# Substitutions in a nanobody against a thioredoxin domain-containing protein

The target is a thioredoxin domain-containing protein from Comamonadaceae: MANASAIEPTVRVVCLCASWCGVCRDFVSQYQETMRATPSVVFDWYDIEDDVERLGDVDVESFPCILIGVQGEPVFFGPITPNRGSLELLIQRAPNMTPLPQSQVDRDRLETILRIK

The starting nanobody, numbered sequentially along its chain: QVQLQESGGGLVQPGGSLRLSCSASGSDFRIMDMGWYRQALGKQRELVANISSDGSTEYIDSVKGRFTISRDNAKNMVYLQMNSLKPEDTAVYFCNAHVTLRGGGGRMRRYWGQGTQVTVSS

Co-folded model of the target and the binder:
Amino acid sequence: MANASAIEPTVRVVCLCASWCGVCRDFVSQYQETMRATPSVVFDWYDIEDDVERLGDVDVESFPCILIGVQGEPVFFGPITPNRGSLELLIQRAPNMTPLPQSQVDRDRLETILRIK
Amino acid sequence: QVQLQESGGGLVQPGGSLRLSCSASGSDFRIMDMGWYRQALGKQRELVANISSDGSTEYIDSVKGRFTISRDNAKNMVYLQMNSLKPEDTAVYFCNAHVTLRGGGGRMRRYWGQGTQVTVSS
């Protein structure tokens, strides 16, 4: 009873990167290590050029850029230090983060990205 | 769409051995990272072993020296040889895959099998 009612919210992590970016290529292994350590988290990785049809008009200024959603609500969007520790810390904090404000101009695009099937 | 099917689970005495198999279809197996996870009753799912598309392996400490993950790219199979089994290894074992190159869905999307039960009991 109590453990069933303590079901954790779904956390989704999306990495936005480019294949021509060396930092992105070097980050792949760190991302995969994080995936293996956090089996309850949903992970995606998109290339801003190759996946433009799915991503739409999203503004990424530097790589790696991480989008995190909790129960489908974006709570973080921006660049991170490209290592496992930084990503794990952000994932750990995500359930307690305030969702991005409804007035943020790119918010609808971020929600769409979090719902890509 | 990647589909995974596990087999080889069962009941075994402590000290015994089992070999789990997982077949994969729906994408190019050579570009898949494959792994085994387990979930014991009342516990969260945990990594057991991973084998990358380049053949590199990773194991959790509690299974090192006892379990061996391997892959057969010609047959689209991944295996987990489990030796010296202990009651603590009792769990449902899940095959896992993700594609690290371009493919359907998001890259690095994980796919899970339905699981196969391993029970180590006197």

Every structure here, and every gain or loss in binding, is computed rather than measured.

## 1. G106P+R107N+R109S

In the binder's CDR3, Gly106 grazes target Trp45 and Tyr46, and Arg107 salt-bridges target Asp51. Binder Arg109 pairs with target Asp44 and hydrogen-bonds the Ile116 backbone, but sits near positively charged Arg12. Would G106P+R107N+R109S be predicted to mature affinity?

No, predicted affinity erodes sharply, and the starting design remains the baseline. No reliable binding arrangement emerges. Losing the salt bridges or stiffening the loop could be responsible.

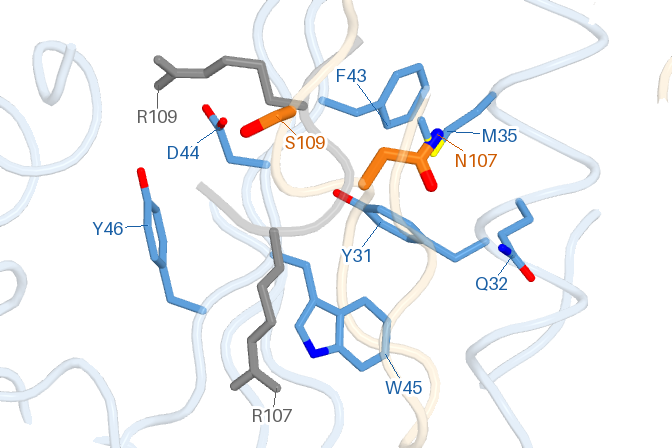
R109S and R107N on the earlier pose near target Phe43, Asp44 and Trp45, with old side chains gray, new ones orange and target residues blue. The close-ups each come from a single predicted structure, whose polar contacts are dashed; some don't hold up in repeat predictions, and the text doesn't count them.

## 2. R102L+R107H+M108L

In CDR3, Arg102 has no steady partner, Arg107 pairs with target Asp51, and Met108 rests against target Tyr31, Gln32, Met35 and Trp45. In modelled binding, is R102L+R107H+M108L an improvement or a regression?

A large predicted improvement, and the new baseline. The binder shifts: Leu108 lies against target Tyr31, Met35 and Phe43, pairing backbones with Phe43. Binder His107 hydrogen-bonds target Arg12, Asp44 and the backbones of Ile116 and Lys117.

Elsewhere, binder Asp33 and His98 engage target Arg36, binder Leu101 bonds through its backbone to target Gln32, and binder Arg109 escapes target Arg12. Better pairing with the target's strand and less repulsion may explain the gain, though no single substitution can be credited.

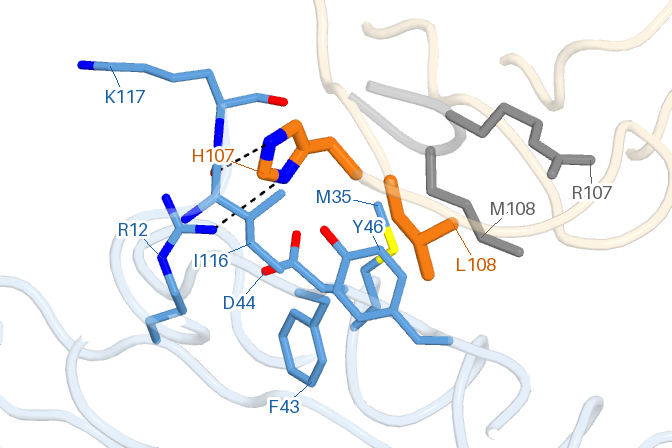
R107H and M108L, with the old binder laid onto the new pose, near target Arg12, Met35, Phe43 and Asp44.

## 3. N50G

Binder Asn50, in CDR2, leans on Arg36 of a target helix. If we swap in N50G, does the modelled binder hold on any differently?

Yes, it is predicted to lose much of its hold, so Asn50 stays. Gly50 makes no lasting contact, and binder His107 loses its bond to target Arg12. Asparagine probably helps seat target Arg36.

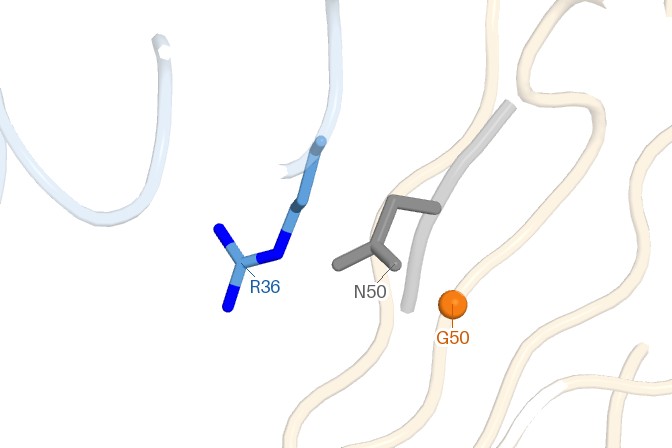
N50G beside target Arg36.

## 4. N50H

N50H puts a ring where binder Asn50 meets target Arg36. Is a colleague right to expect poorer binding than the baseline's?

Yes, predicted binding is far weaker. His50 still touches target Arg36, but binder Asp33 and His98 lose their contacts with it, and binder Leu101 loses its bond to target Gln32. The larger side chain seems to disturb its neighbours, and is not kept.

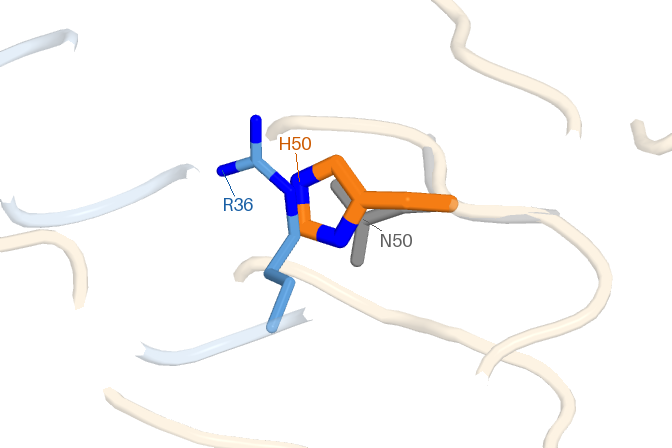
N50H beside target Arg36.

## 5. G106K

Binder Gly106 shares a backbone-to-backbone hydrogen bond with Trp45 on the target's strand. After G106K, how well is this binder expected to bind?

Far less well, by prediction, so glycine stays. The variant finds no convincing placement. Approaching the strand this closely may require glycine's small size or flexibility.

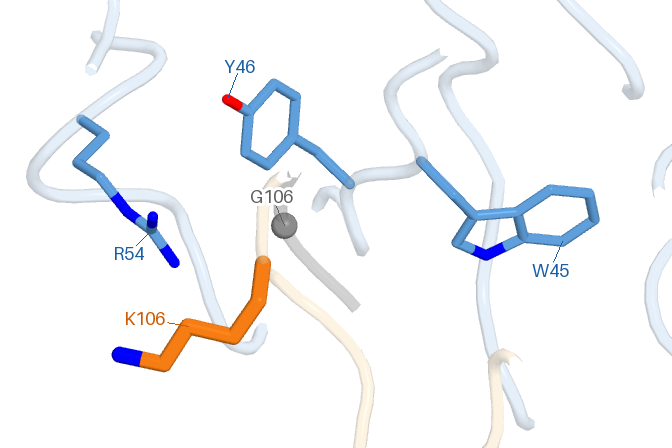
G106K near target Trp45, Tyr46 and Arg54.

## 6. L101I

Binder Leu101, in CDR3, nestles against target Val28, Gln32 and Trp45, its backbone bonding to Gln32. Before L101I goes on the order sheet, is it predicted to hurt binding?

No, it is predicted to help, and becomes the baseline. Ile101 keeps the same partners. Binder Glu58 gains a salt bridge with target Arg84, while binder His107 loses its bonds to target Arg12 and Ile116 and its packing against Asp44. Isoleucine's branching may steady the loop, but the contacts give no clear explanation.

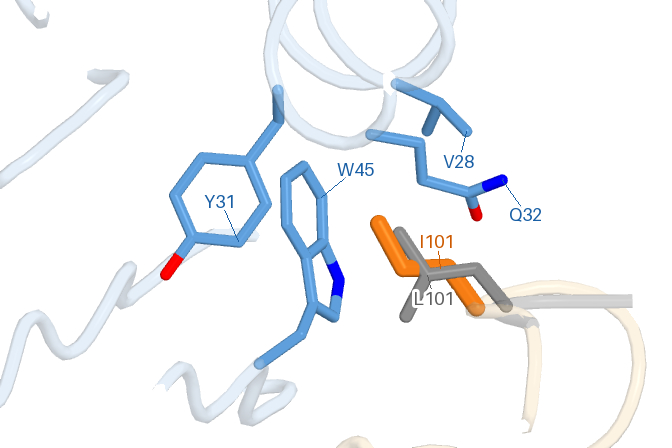
L101I among target Val28, Tyr31, Gln32 and Trp45.

## 7. H107W

Binder His107 now touches target Val42 and hydrogen-bonds Asp44. Would H107W count as affinity-maturing in the model?

No, computed affinity erodes greatly, so His107 stays. No dependable complex results. Tryptophan may be too bulky to preserve the bond to target Asp44.

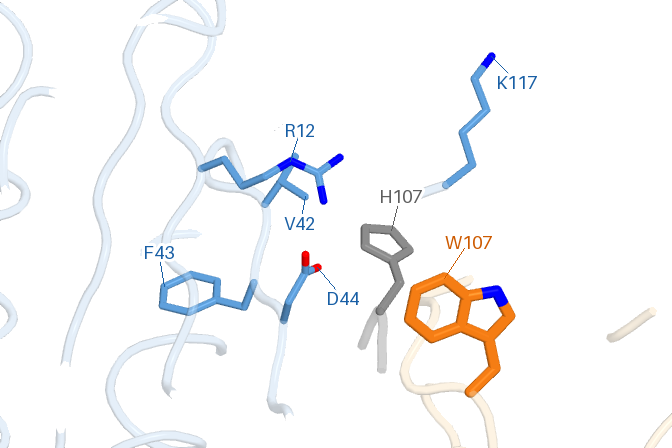
H107W on the earlier pose, near target Arg12, Val42 and Asp44.

## 8. T100P+I101P+G106L

In CDR3, Thr100 brushes target Gln32, Ile101 covers target Val28, Gln32 and Trp45, and Gly106 pairs backbones with that tryptophan. Is T100P+I101P+G106L a predicted improvement or regression?

A severe regression in predicted binding, leaving the baseline unchanged. The binder's placement is uncertain. Proline restricts the backbone and lacks an amide hydrogen, while Leu106 adds bulk beside the target's strand. Any of these could distort the loop.

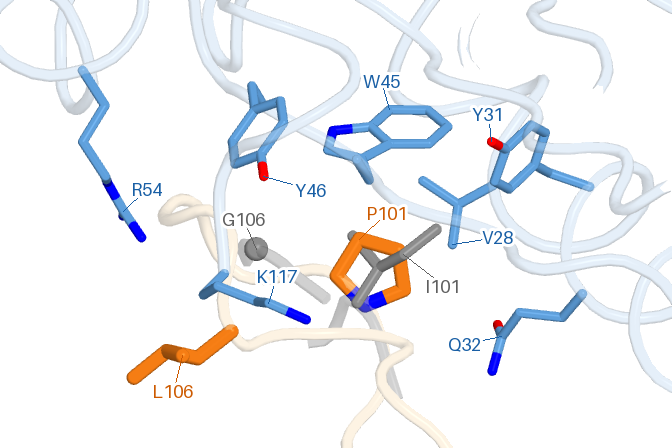
I101P and G106L near target Val28, Gln32, Trp45 and Tyr46.

## 9. T100F+I101V+L108I

Binder Thr100 skims target Gln32, beside binder Ile101 on the Val28, Gln32 and Trp45 patch. Binder Leu108 sits against target Tyr31, Met35 and Phe43. With T100F+I101V+L108I swapped in, does the modelled hold change?

Yes, the predicted hold weakens, and the baseline stands. Phe100 takes over the patch, Val101 loses steady contact, and Ile108 keeps leucine's partners. Binder Asp33 and Leu102 gain contacts with target Gln32 and Trp45, respectively. The loop may rearrange less favorably, despite still covering the patch.

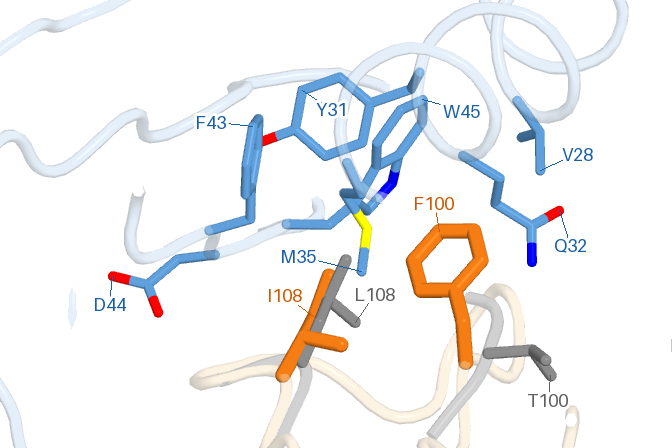
L108I and T100F near target Val28, Tyr31, Gln32, Met35, Phe43 and Trp45.

## 10. R110V

Binder Arg110, in CDR3, hydrogen-bonds the backbones of target Met35, Thr38 and Val41, and lies along Met35 and Pro39. A colleague expects R110V to bind more poorly; do the predictions agree?

Yes, predicted binding is much poorer, so Arg110 stays. No trustworthy pose remains. Arginine probably caps exposed carbonyls where the target helix ends, which short, nonpolar valine cannot do.

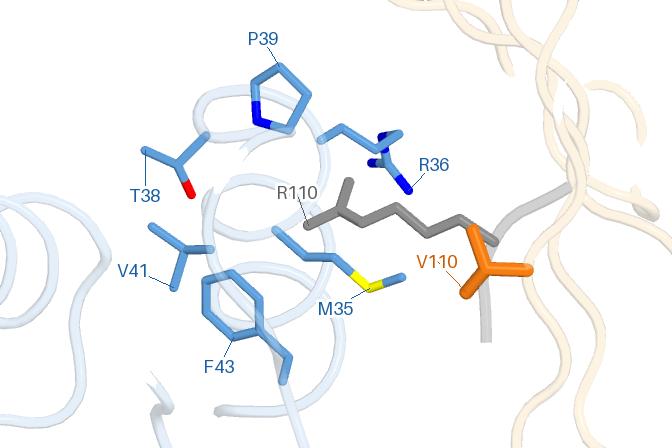
R110V on the earlier pose, near target Met35, Thr38, Pro39 and Val41.

## 11. L102Q

Binder Leu102, in CDR3, makes only glancing contact with target Gln32. After L102Q, how well is the binder expected to bind?

Better than before, by prediction, and this variant becomes the baseline. Gln102 hydrogen-bonds target Gln32, and binder His98 gains a bond to target Arg36, although binder Gln44 loses one to target Glu8. An amide likely suits this polar neighbour better than leucine does.

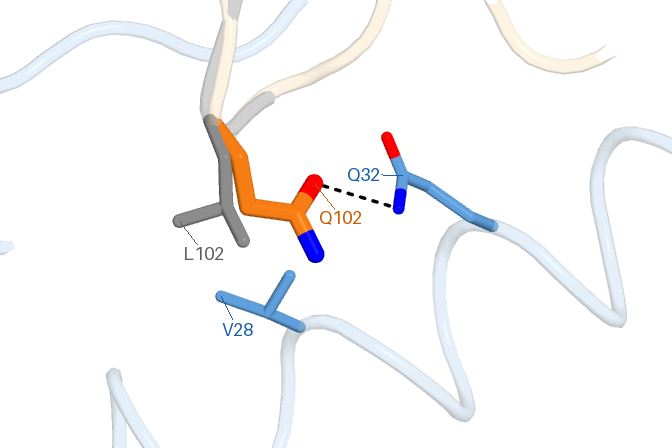
L102Q near target Val28 and Gln32.

## 12. G106I

Binder Gly106 still pairs backbones with target Trp45. Before we order G106I, is it expected to hurt binding?

Yes, predicted binding suffers badly, and glycine is retained. As with lysine, no credible complex emerges, again suggesting little tolerance for a side chain here.

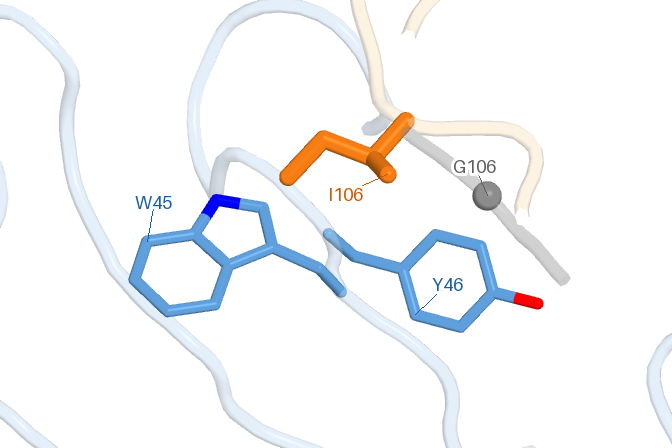
G106I on the earlier pose, beside target Trp45 and Tyr46.

## 13. N50Y+E58Y+L108H

In CDR2, Asn50 touches target Arg36 and Glu58 salt-bridges it. Binder Leu108 contacts target Tyr31, Met35, Phe43 and Asp44. Would N50Y+E58Y+L108H mature the computed affinity?

No, computed affinity falls steeply, and the baseline stands. The variant cannot be placed reliably. Losing a salt bridge, crowding target Arg36 and putting a polar ring on a hydrophobic patch are all plausible causes.

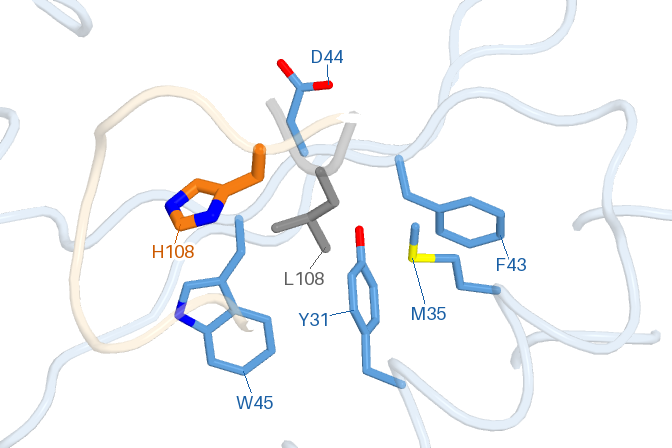
L108H on the earlier pose, near target Tyr31, Met35 and Phe43.

## 14. E58R+H98Y+I101L

Binder Glu58 pairs with target Arg36, while CDR3's His98 hydrogen-bonds that arginine and touches target Met35. Binder Ile101 covers target Val28, Gln32 and Trp45. In modelled binding, is E58R+H98Y+I101L an improvement or a regression?

A large predicted regression, with no settled pose, so it is dropped. Leu101 was compatible with this interface earlier, which points toward charge repulsion from Arg58 or crowding by Tyr98, though neither is tested alone.

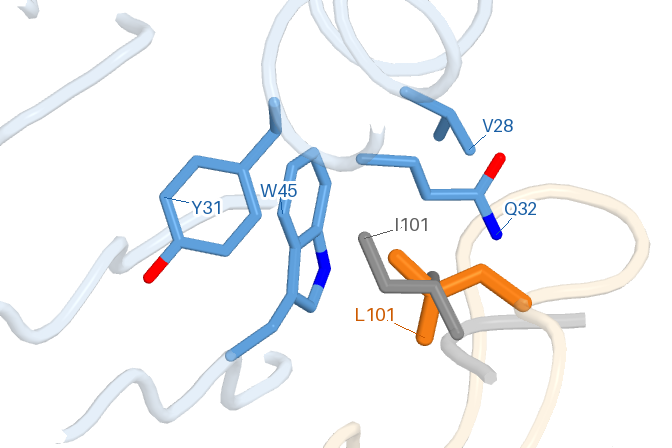
I101L among target Val28, Tyr31, Gln32 and Trp45.

## 15. N50Y

Binder Asn50 rests against target Arg36. If we swap in N50Y alone, does the modelled binder hold on differently?

Yes, it is predicted to lose hold, so Asn50 stays. Tyr50 touches target Arg36, but binder Asp33 and His98 let go of it. As with histidine, a ring appears to displace the arginine's other partners.

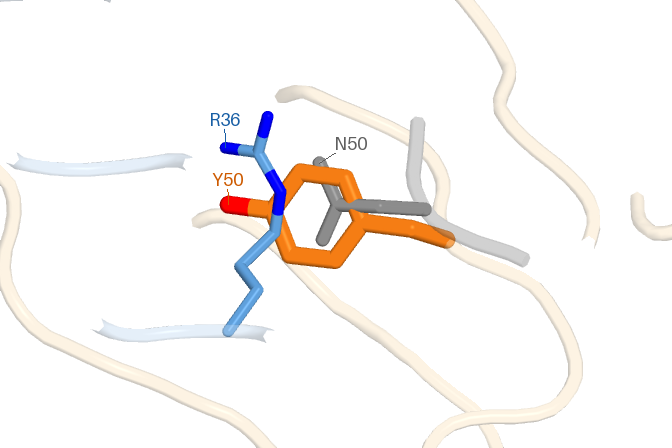
N50Y beside target Arg36.

## 16. N50D+H107R+L108W

Binder Asn50 touches target Arg36, binder His107 bonds to target Asp44, and binder Leu108 fits against target Tyr31, Met35, Phe43 and Asp44. Is a colleague right to expect poorer binding from N50D+H107R+L108W?

Yes, predicted binding is far poorer, and the baseline stands. No reliable arrangement is found. Tryptophan may overfill leucine's site, but the other substitutions could also contribute.

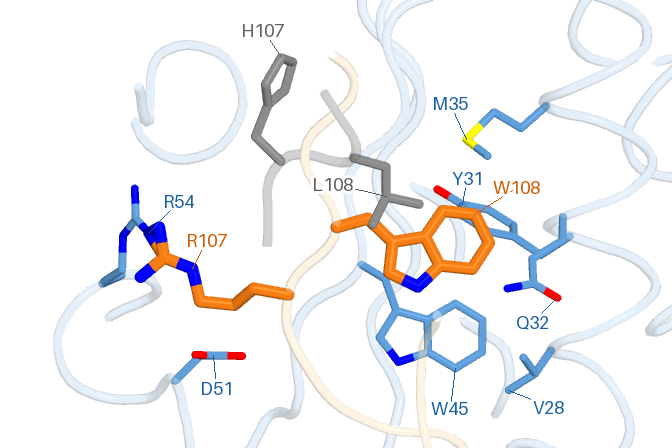
L108W and H107R on the earlier pose, near target Tyr31, Met35, Trp45 and Asp51.

## What this target wants

The best design carries L101I+R102Q+R107H+M108L and is predicted to bind far better than the start, with a confidently modelled interface: QVQLQESGGGLVQPGGSLRLSCSASGSDFRIMDMGWYRQALGKQRELVANISSDGSTEYIDSVKGRFTISRDNAKNMVYLQMNSLKPEDTAVYFCNAHVTIQGGGGHLRRYWGQGTQVTVSS

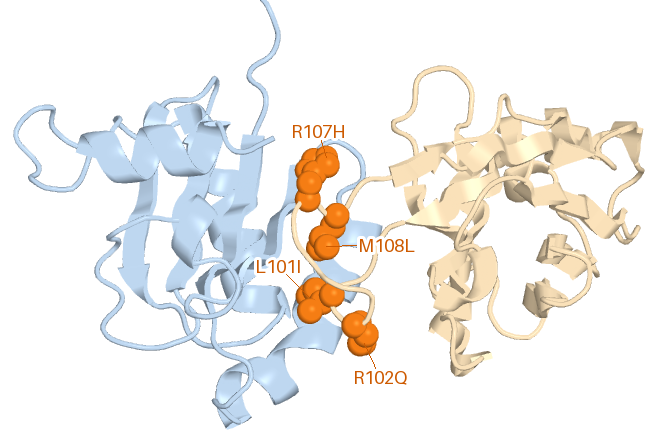
The final complex, with the target pale blue, the binder pale orange and side chains that differ from the start as orange spheres.

The predictions favor medium-sized aliphatic side chains on the target's hydrophobic surface: binder Ile101 against target Val28 and Trp45, and binder Leu108 against target Tyr31, Met35 and Phe43. They also favor backbone pairing with the target's strand through binder Gly106 and Leu108.

Among polar contacts, they favor binder Gln102 at target Gln32, binder His107 at target Asp44, and binder Arg110 at the end of the target helix. Target Arg36 is best served by the binder's acidic Asp33 and Glu58, together with His98 and compact Asn50. The binder's aromatic framework residues Tyr37 and Trp112 cover target Pro39.

The predictions disfavor replacing binder Gly106, trading Arg110 for valine, putting tryptophan at 107, and placing glycine or a ring at 50. Prolines in CDR3, rings at 108 and loss of Glu58 also fare poorly, though these appear only alongside other substitutions.